Nanobody variants against undecaprenyl-phosphate 4-deoxy-4-formamido-L-arabinose transferase

The target is bacterial undecaprenyl-phosphate 4-deoxy-4-formamido-L-arabinose transferase.

Target sequence: MTEFTILMPCLNEEKTIGSCIDEAKKGIAASNISAEILVADNGSSDRSAFIAREHGARVVNVAEKGYGSALIGGIKAAQGKYIIMGDCDMSYDFSDIGGFVQKLREGYGLVMGNRFGGIERGAMSFSHRYIGVPLLSLAGRIRYHTFVTDFHCGIRGFDREKALALGLSCSGMEFATEIIGKFARSGEKIAQIPVKLRRDGRNGRSHLRSIPDGWRHLRFIITNSCEKK

Starting nanobody, numbered sequentially along the chain: EVQLVESGGGVVQPGGSLRLSCAASGFTLSRYPMYWYRQAAGIERELIASIDPGGKTQYADSVKGRFTISRDNSENTMYLQMNSLRAEDTGLYYCVKGPLKDDDDPDGEDVWGQGTLVTVSS

Predicted complex (target, then binder):
């Protein structure tokens, strides 16, 4: 019955989770789709889970800590045939998901957002936009022989059963690279659609940690192995 | 055979009080997150209060300070004390059992009671 799951990993996002869910409701209505909104709560101690339920999302608790762990748990709990996932920090606009809906229905196994055509001024530092993110994406393209030009876009869509069949296991941020690499090697078709990266007050937080996260992603690309928990 | 039976609804004047009860059977109420929802005619269900296994309570802004959720573990019963009732509190009130965290239910589904009607009218 449910065709789509909008999946959000969550850890202590009480200030933004409600707005993200409301945007997702608008995206569902605008796309005229049958969908649920699922929050994969990674052990929040604030009001995140209460606010998520208050705004109409289904909430599941994922005890294993980590970004990838939360998403893997959410993928398993999802009821939709297709999943559109994204962070609940307002970095991306959940009200505009029509491109994901279209490509997933056309049979693409994975649909990636591509930030390079829609980055708001100041939302990504110059070094990340023109050096860091392109270099990591180029390494992924070489290793996995794929046309994906933005490996680290935080909004993406995929077929749930096909994702489950890949054996996704990375508990940390390497999950974002793992899913692309495994879809590329599976022979499934991958699409890219333009998305806008919003400027927020946390731009430095996410991108300031990109050097350690970049090493984790590069190591996974080279070794095909996650850091052990 | 999980069952939730709400009671205590009725007609009350604005400013009045009511106490709703939710008798649980087939499970130990104190081990699960428990919720009260309400639904006015033509409107989607609204989460109004929660109590977790540790006894932590949370409330929607619309009822904070007027409603109190509680439980009696010896009676396996949850309560909602509603004070300073207003016309907008009129609706069907549901007791809801949430799933356990990290537990045996991979689908994570809520269990709902039948509801008890509260009418606030002058």
């Amino acid at each position: 019955m449910t065709e789509f799951t909008i999946l959000m990993p969550c850890l202590n996002e009480e200030k933004t989770i409600g707005s993200c869910i409301d945007e997702a409701k608008k995206g569902i209505a605008a796309s005229n789709i049958s969908a649920e909104i699922l929050v994969a709560d990674n052990g929040s101690s604030d009001r995140s889970a209460f606010i998520a339920r208050e705004h109409g999302a289904r909430v599941v608790n994922v005890a294993e800590k980590g970004y990838g762990s939360a998403l893997i748990g959410g993928i398993k709990a999802a009821q939709g045939k297709y999943i559109i996932m994204g962070d609940c920090d307002m970095s991306y606009d959940f009200s505009d998901i029509g491109g994901f809906v279209q490509k997933l229905r056309e049979g693409y196994g994975l649909v990636m957002g591509n930030r390079f055509g829609g980055i708001e001024r100041g939302a990504m530092s110059f070094s990340h936009r023109y050096i860091g993110v392109p270099l990591l994406s180029l390494a992924g393209r070489i290793r996995y022989h794929t046309f994906v030009t933005d490996f680290h876009c935080g909004i993406r869509g995929f077929d749930r059963e096909k994702a489950l069949a890949l054996g996704l296991s990375c508990s940390g941020m390497e999950f974002a690279t793992e899913i692309i690499g495994k879809f590329a090697r599976s022979g499934e078709k991958i699409a890219q659609i333009p998305v806008k990266l919003r400027r927020d007050g946390r731009n430095g937080r996410s991108h300031l940690r990109s050097i350690p996260d970049g090493w984790r992603h590069l190591r996974f690309i080279i070794t095909n192995s996650c850091e052990k928990k | 055979e999980v069952q939730l039976v709400e009671s205590g609804g009725g007609v009350v004047q604005p400013g009045g009080s009511l106490r709703l009860s939710c008798a649980a059977s087939g499970f130990t109420l104190s081990r699960y997150p428990m919720y009260w929802y309400r639904q006015a005619a033509g409107i989607e269900r609204e989460l109004i209060a929660s109590i977790d296994p540790g006894g932590k309570t949370q409330y929607a802004d619309s009822v904070k300070g007027r409603f109190t959720i509680s439980r009696d573990n010896s009676e396996n019963t949850m309560y909602l004390q509603m004070n300073s009732l207003r016309a907008e509190d009129t609706g069907l009130y549901y007791c809801v059992k949430g799933p356990l965290k990290d537990d045996d239910d991979p689908d994570g589904e809520d269990v709902w009671g039948q509801g008890t009607l509260v009418t606030v009218s002058s």

Every structure here, and every verdict on whether a change strengthens, weakens or preserves binding, is computed rather than measured.

Round 1 puts phenylalanine in place of Asp102, in the binder's CDR3, and the variant scores far below the starting design. The aspartate only grazes target Asn61, yet with phenylalanine there is no reliable model of the complex. So slight a contact does not explain the loss, though a bulky, nonpolar ring may disturb the loop's shape. The starting sequence remains the working design.

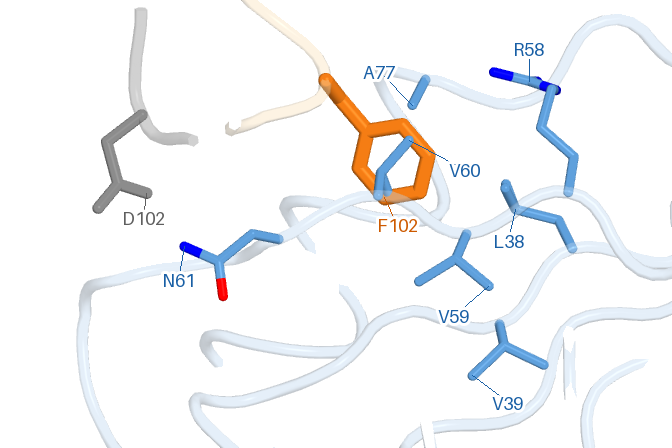
Phenylalanine (orange) in place of binder Asp102 (gray), with target residues including Arg58, Val60 and Asn61 in blue. The close-ups each come from a single predicted structure, whose polar contacts are dashed; the description keeps to bonds found in a majority of the models.

Round 2 tries aspartate in place of Tyr35, in the binder's CDR1, and predicted affinity falls sharply. The tyrosine lies against Arg53 on a target helix, while the variant has no convincing bound position. An acid might seem a natural partner for arginine, but it lacks the broad face that a ring offers, which is probably what matters here. Tyr35 stays.

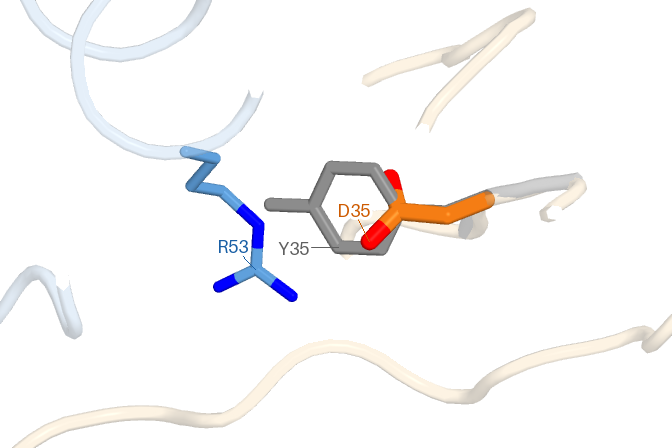
Aspartate in place of binder Tyr35, shown with target Arg53.

In round 3, tyrosine in place of Lys101, in the binder's CDR3, brings a predicted gain. The lysine hardly reaches target Asn61. The tyrosine forms a backbone-to-backbone hydrogen bond with that strand residue, rests against target Val62, Gly73 and Lys76, and hydrogen-bonds to Lys76. Elsewhere, binder Ala60 meets target Phe50, and the backbone of binder Gly108 bonds to target Arg58. A ring with a polar tip seems to suit this space between strand and helix better than a flexible, positive chain would beside Lys76. Tyr101 enters the working design.

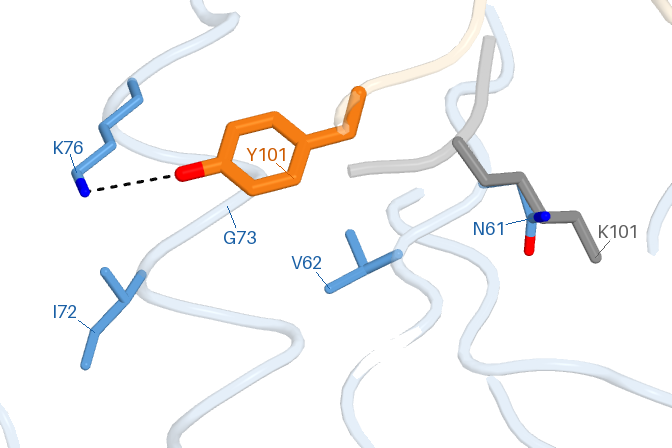
Tyrosine in place of binder Lys101, shown with target Asn61, Val62, Gly73 and Lys76.

Round 4 places glutamate at the binder's Tyr59, in CDR2, and the replacement is predicted to be harmless. Both residues hydrogen-bond to Arg47, in a target loop, through the backbone, which may be why the side chain matters little. Binder Asp61 gains a salt bridge to Arg47, while binder Gln58 loses a hydrogen bond to the backbone of target Asp46. With no net benefit, the working design keeps Tyr59.

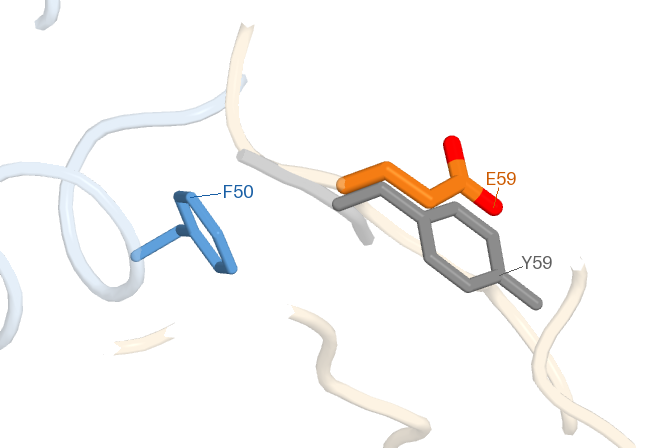
Glutamate in place of binder Tyr59, shown with target Phe50.

Round 5 repeats aspartate in place of binder Tyr35, now alongside Tyr101, and the predicted effect is strongly negative. The ring that lay against target Arg53 is gone, and again the nanobody cannot be placed with confidence. The added CDR3 contacts apparently cannot make up for it, so the replacement is dropped.

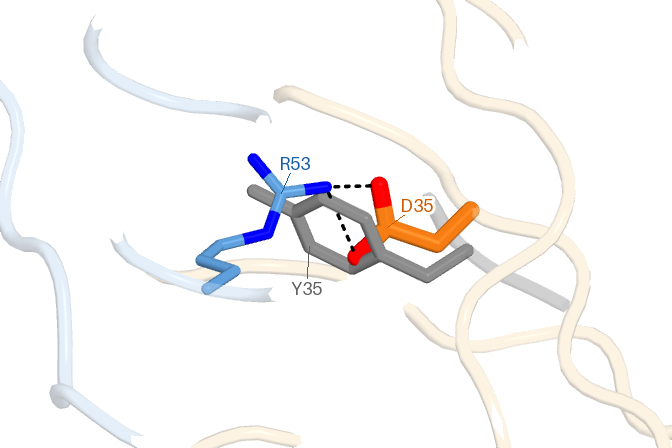
Aspartate in place of binder Tyr35, with target Arg53 alongside.

Round 6 has valine in place of Pro33, in the binder's CDR1, and it scores above the working design. Proline makes no consistent contact with the target, and valine only brushes target Asn61. More changes elsewhere: binder Pro99 gains a backbone-to-backbone hydrogen bond with Asn61 and binder Lys56 settles against target Ser45, while binder Leu47 leaves target Glu54. The benefit is plausibly indirect, with the removal of proline's backbone constraint letting nearby loops seat better. Val33 is carried forward.

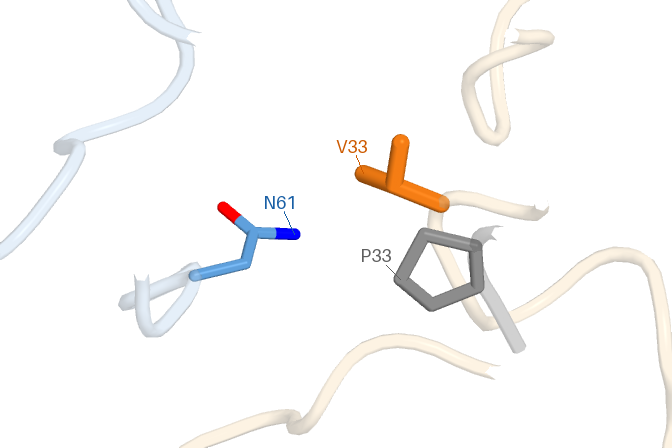
Valine in place of binder Pro33, shown with target Asn61.

Round 7, with tryptophan in place of Tyr101 in the binder's CDR3, gives a large predicted loss. Tyrosine fits against target Val62, Gly73 and Lys76 and bonds to Asn61 and Lys76, whereas tryptophan yields no trustworthy complex. The double ring is probably too large for the space, and it lacks tyrosine's hydroxyl. Aromatic character alone appears insufficient, and Tyr101 is retained.

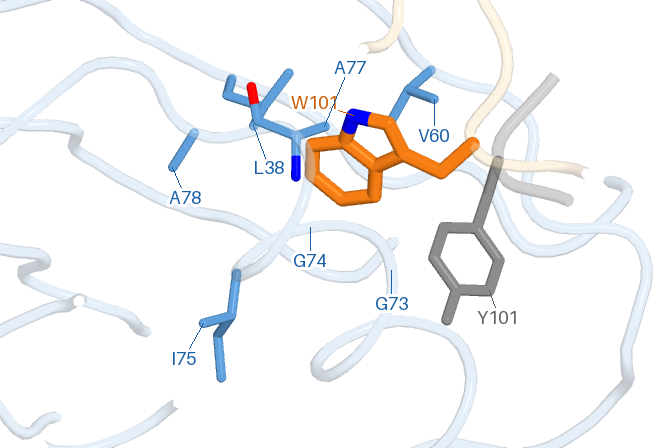
Tryptophan in place of binder Tyr101, with target residues including Val60, Gly73 and Ala77.

Round 8 tests glutamate in place of Asp110, in the binder's CDR3, and predicted affinity holds about level. Either acid forms a salt bridge with target Arg53. Binder Tyr101 gains a backbone hydrogen bond with target Ala63, which binder Asp102 now touches, but binder Asp103 comes near the like charge of target Glu64. Arg53 loses its contact with binder Leu47 and a hydrogen bond that binder Tyr35 makes in the working design, and the bond from binder Gln58 to target Asp46 also goes. These shifts may roughly cancel. Asp110 stays.

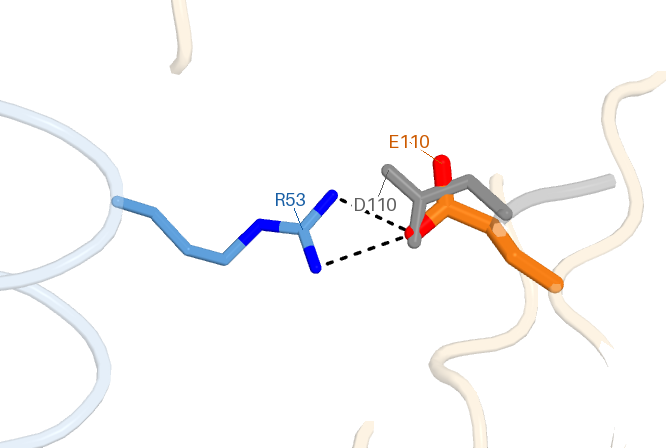
Glutamate in place of binder Asp110, shown with target Arg53.

In round 9, phenylalanine in place of Tyr59, in the binder's CDR2, scores about the same as the working design. The backbone hydrogen bond to target Arg47 survives, although binder Gln58 again lets go of target Asp46. Together with round 4, this suggests that neither the hydroxyl nor the ring is needed at position 59. The working design is unchanged.

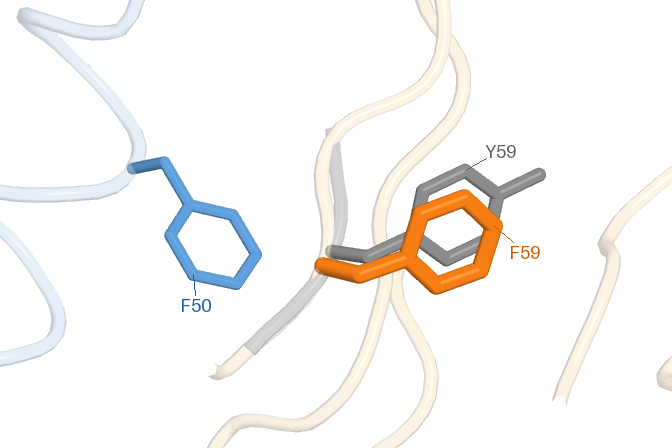
Phenylalanine in place of binder Tyr59, shown with target Phe50.

Round 10 puts glutamine in place of binder Tyr35, which is predicted to be very harmful. In the working design the tyrosine both presses against target Arg53 and hydrogen-bonds to it, and with glutamine no dependable arrangement emerges. Glutamine is neutral and can form hydrogen bonds, so the earlier losses with aspartate are unlikely to stem from charge alone. The replacement is set aside.

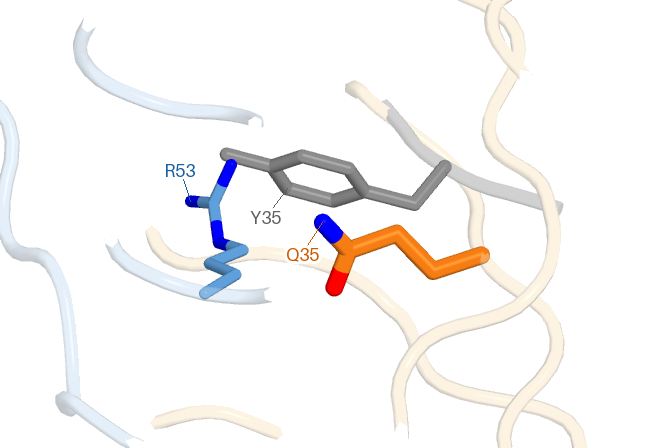
Glutamine in place of binder Tyr35, shown with target Arg53.

With glycine in place of binder Tyr35 in round 11, predicted affinity falls steeply. Glycine has no side chain to supply either of tyrosine's contacts with target Arg53, and the modelled complex becomes uncertain. It may also loosen the nanobody's own backbone. Simply making room for the arginine does not seem to serve, and the tyrosine is kept.

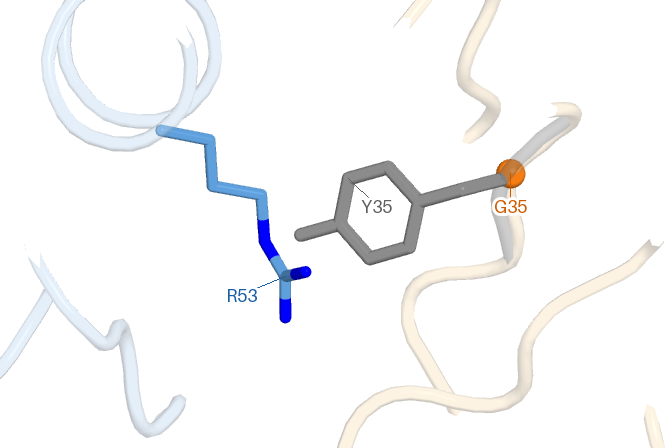
Glycine in place of binder Tyr35, shown with target Arg53.

Round 12 tries lysine in place of Ser50, in the binder's CDR2, and the result is a large predicted loss. The small serine sits against the ring of Phe50 on the target helix, while the lysine variant finds no well-defined position. A long, charged chain probably has too little room and too little access to water there, though one replacement cannot separate size from charge. Ser50 remains.

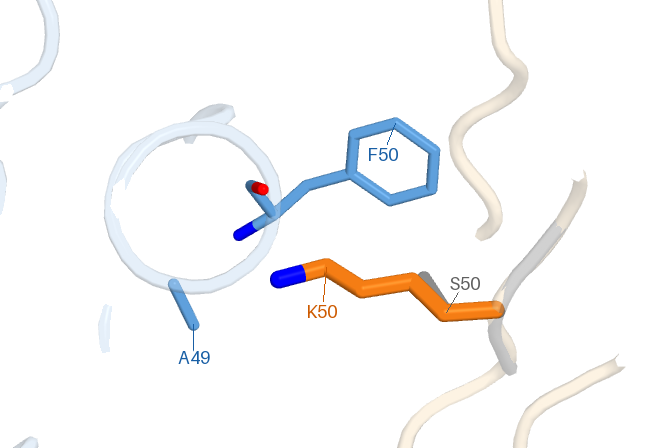
Lysine in place of binder Ser50, shown with target Ala49 and Phe50.

In round 13, glutamate in place of binder Tyr35 scores far below the working design. Tyrosine's packing and hydrogen bond with target Arg53 give way to a complex too uncertain to interpret. Glutamate reaches farther than aspartate, but the extra length brings no rescue. Every replacement tried here lacks the aromatic ring, making its loss the likeliest common cause. The working design keeps Tyr35.

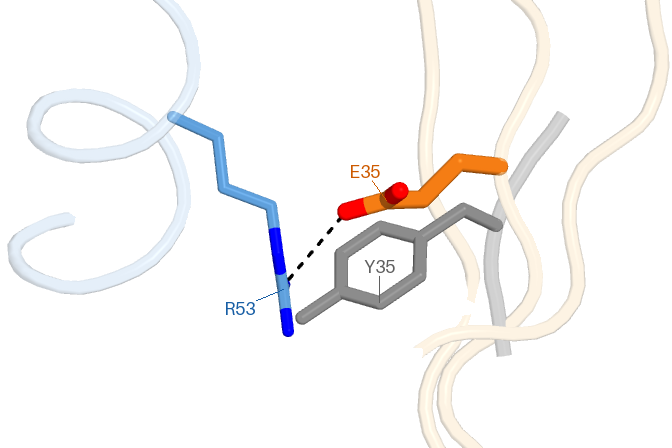
Glutamate in place of binder Tyr35, shown with target Arg53.

Round 14 puts leucine in place of Gly108, in the binder's CDR3, and the predicted effect is positive. Leucine preserves glycine's backbone hydrogen bond to target Arg58 and adds a nonpolar contact with Ala77 on a target helix. Binder Tyr101 also gains a backbone-to-backbone hydrogen bond with target Ala63, and binder Asp102 comes to rest against that alanine. Covering Ala77 is a plausible source of the gain, although the closer fit along the loop may contribute. Leu108 is kept.

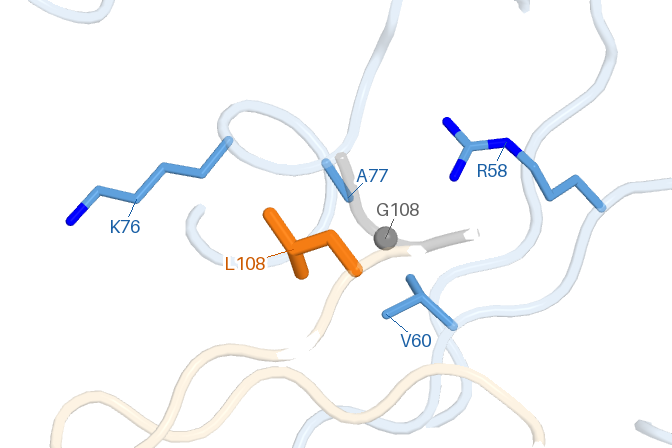
Leucine in place of binder Gly108, shown with target Arg58, Val60, Lys76 and Ala77.

The best design of the series combines valine in place of Pro33, tyrosine in place of Lys101 and leucine in place of Gly108. It scores far above the starting design, and its interface is modelled with confidence.

Final sequence: EVQLVESGGGVVQPGGSLRLSCAASGFTLSRYVMYWYRQAAGIERELIASIDPGGKTQYADSVKGRFTISRDNSENTMYLQMNSLRAEDTGLYYCVKGPLYDDDDPDLEDVWGQGTLVTVSS

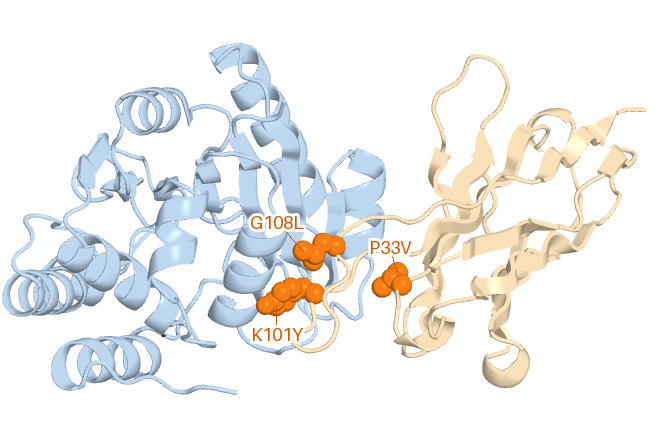
The whole final complex, with the target in pale blue, the binder in pale orange and the side chains that differ from the start as orange spheres.

The predictions favor a binder that holds two neighboring parts of this target. The first is the helix bearing target Phe50 and Arg53. Around Arg53, they favor tyrosine at binder position 35, supported by a hydrogen bond from Tyr37 and an acid of either length at 110. Target Phe50 is met by binder Leu47, Gln58 and the small Ser50, though only the serine was varied. Binder position 59 holds target Arg47 through its backbone and tolerates both glutamate and phenylalanine.

The second is the target stretch from Arg58 to Ala63, with the helix face at Gly73, Lys76 and Ala77. Here the predictions favor backbone hydrogen bonds from binder positions 99, 101 and 108, with tyrosine at 101, a nonpolar leucine at 108, and valine over proline at 33. They disfavor acids, glutamine or glycine at binder position 35, lysine at 50, tryptophan at 101 and phenylalanine at 102. Like charges remain close in the final model, binder Lys64 near target Arg47 and binder Asp103 near target Glu64, and whether relieving them would raise predicted affinity is untested.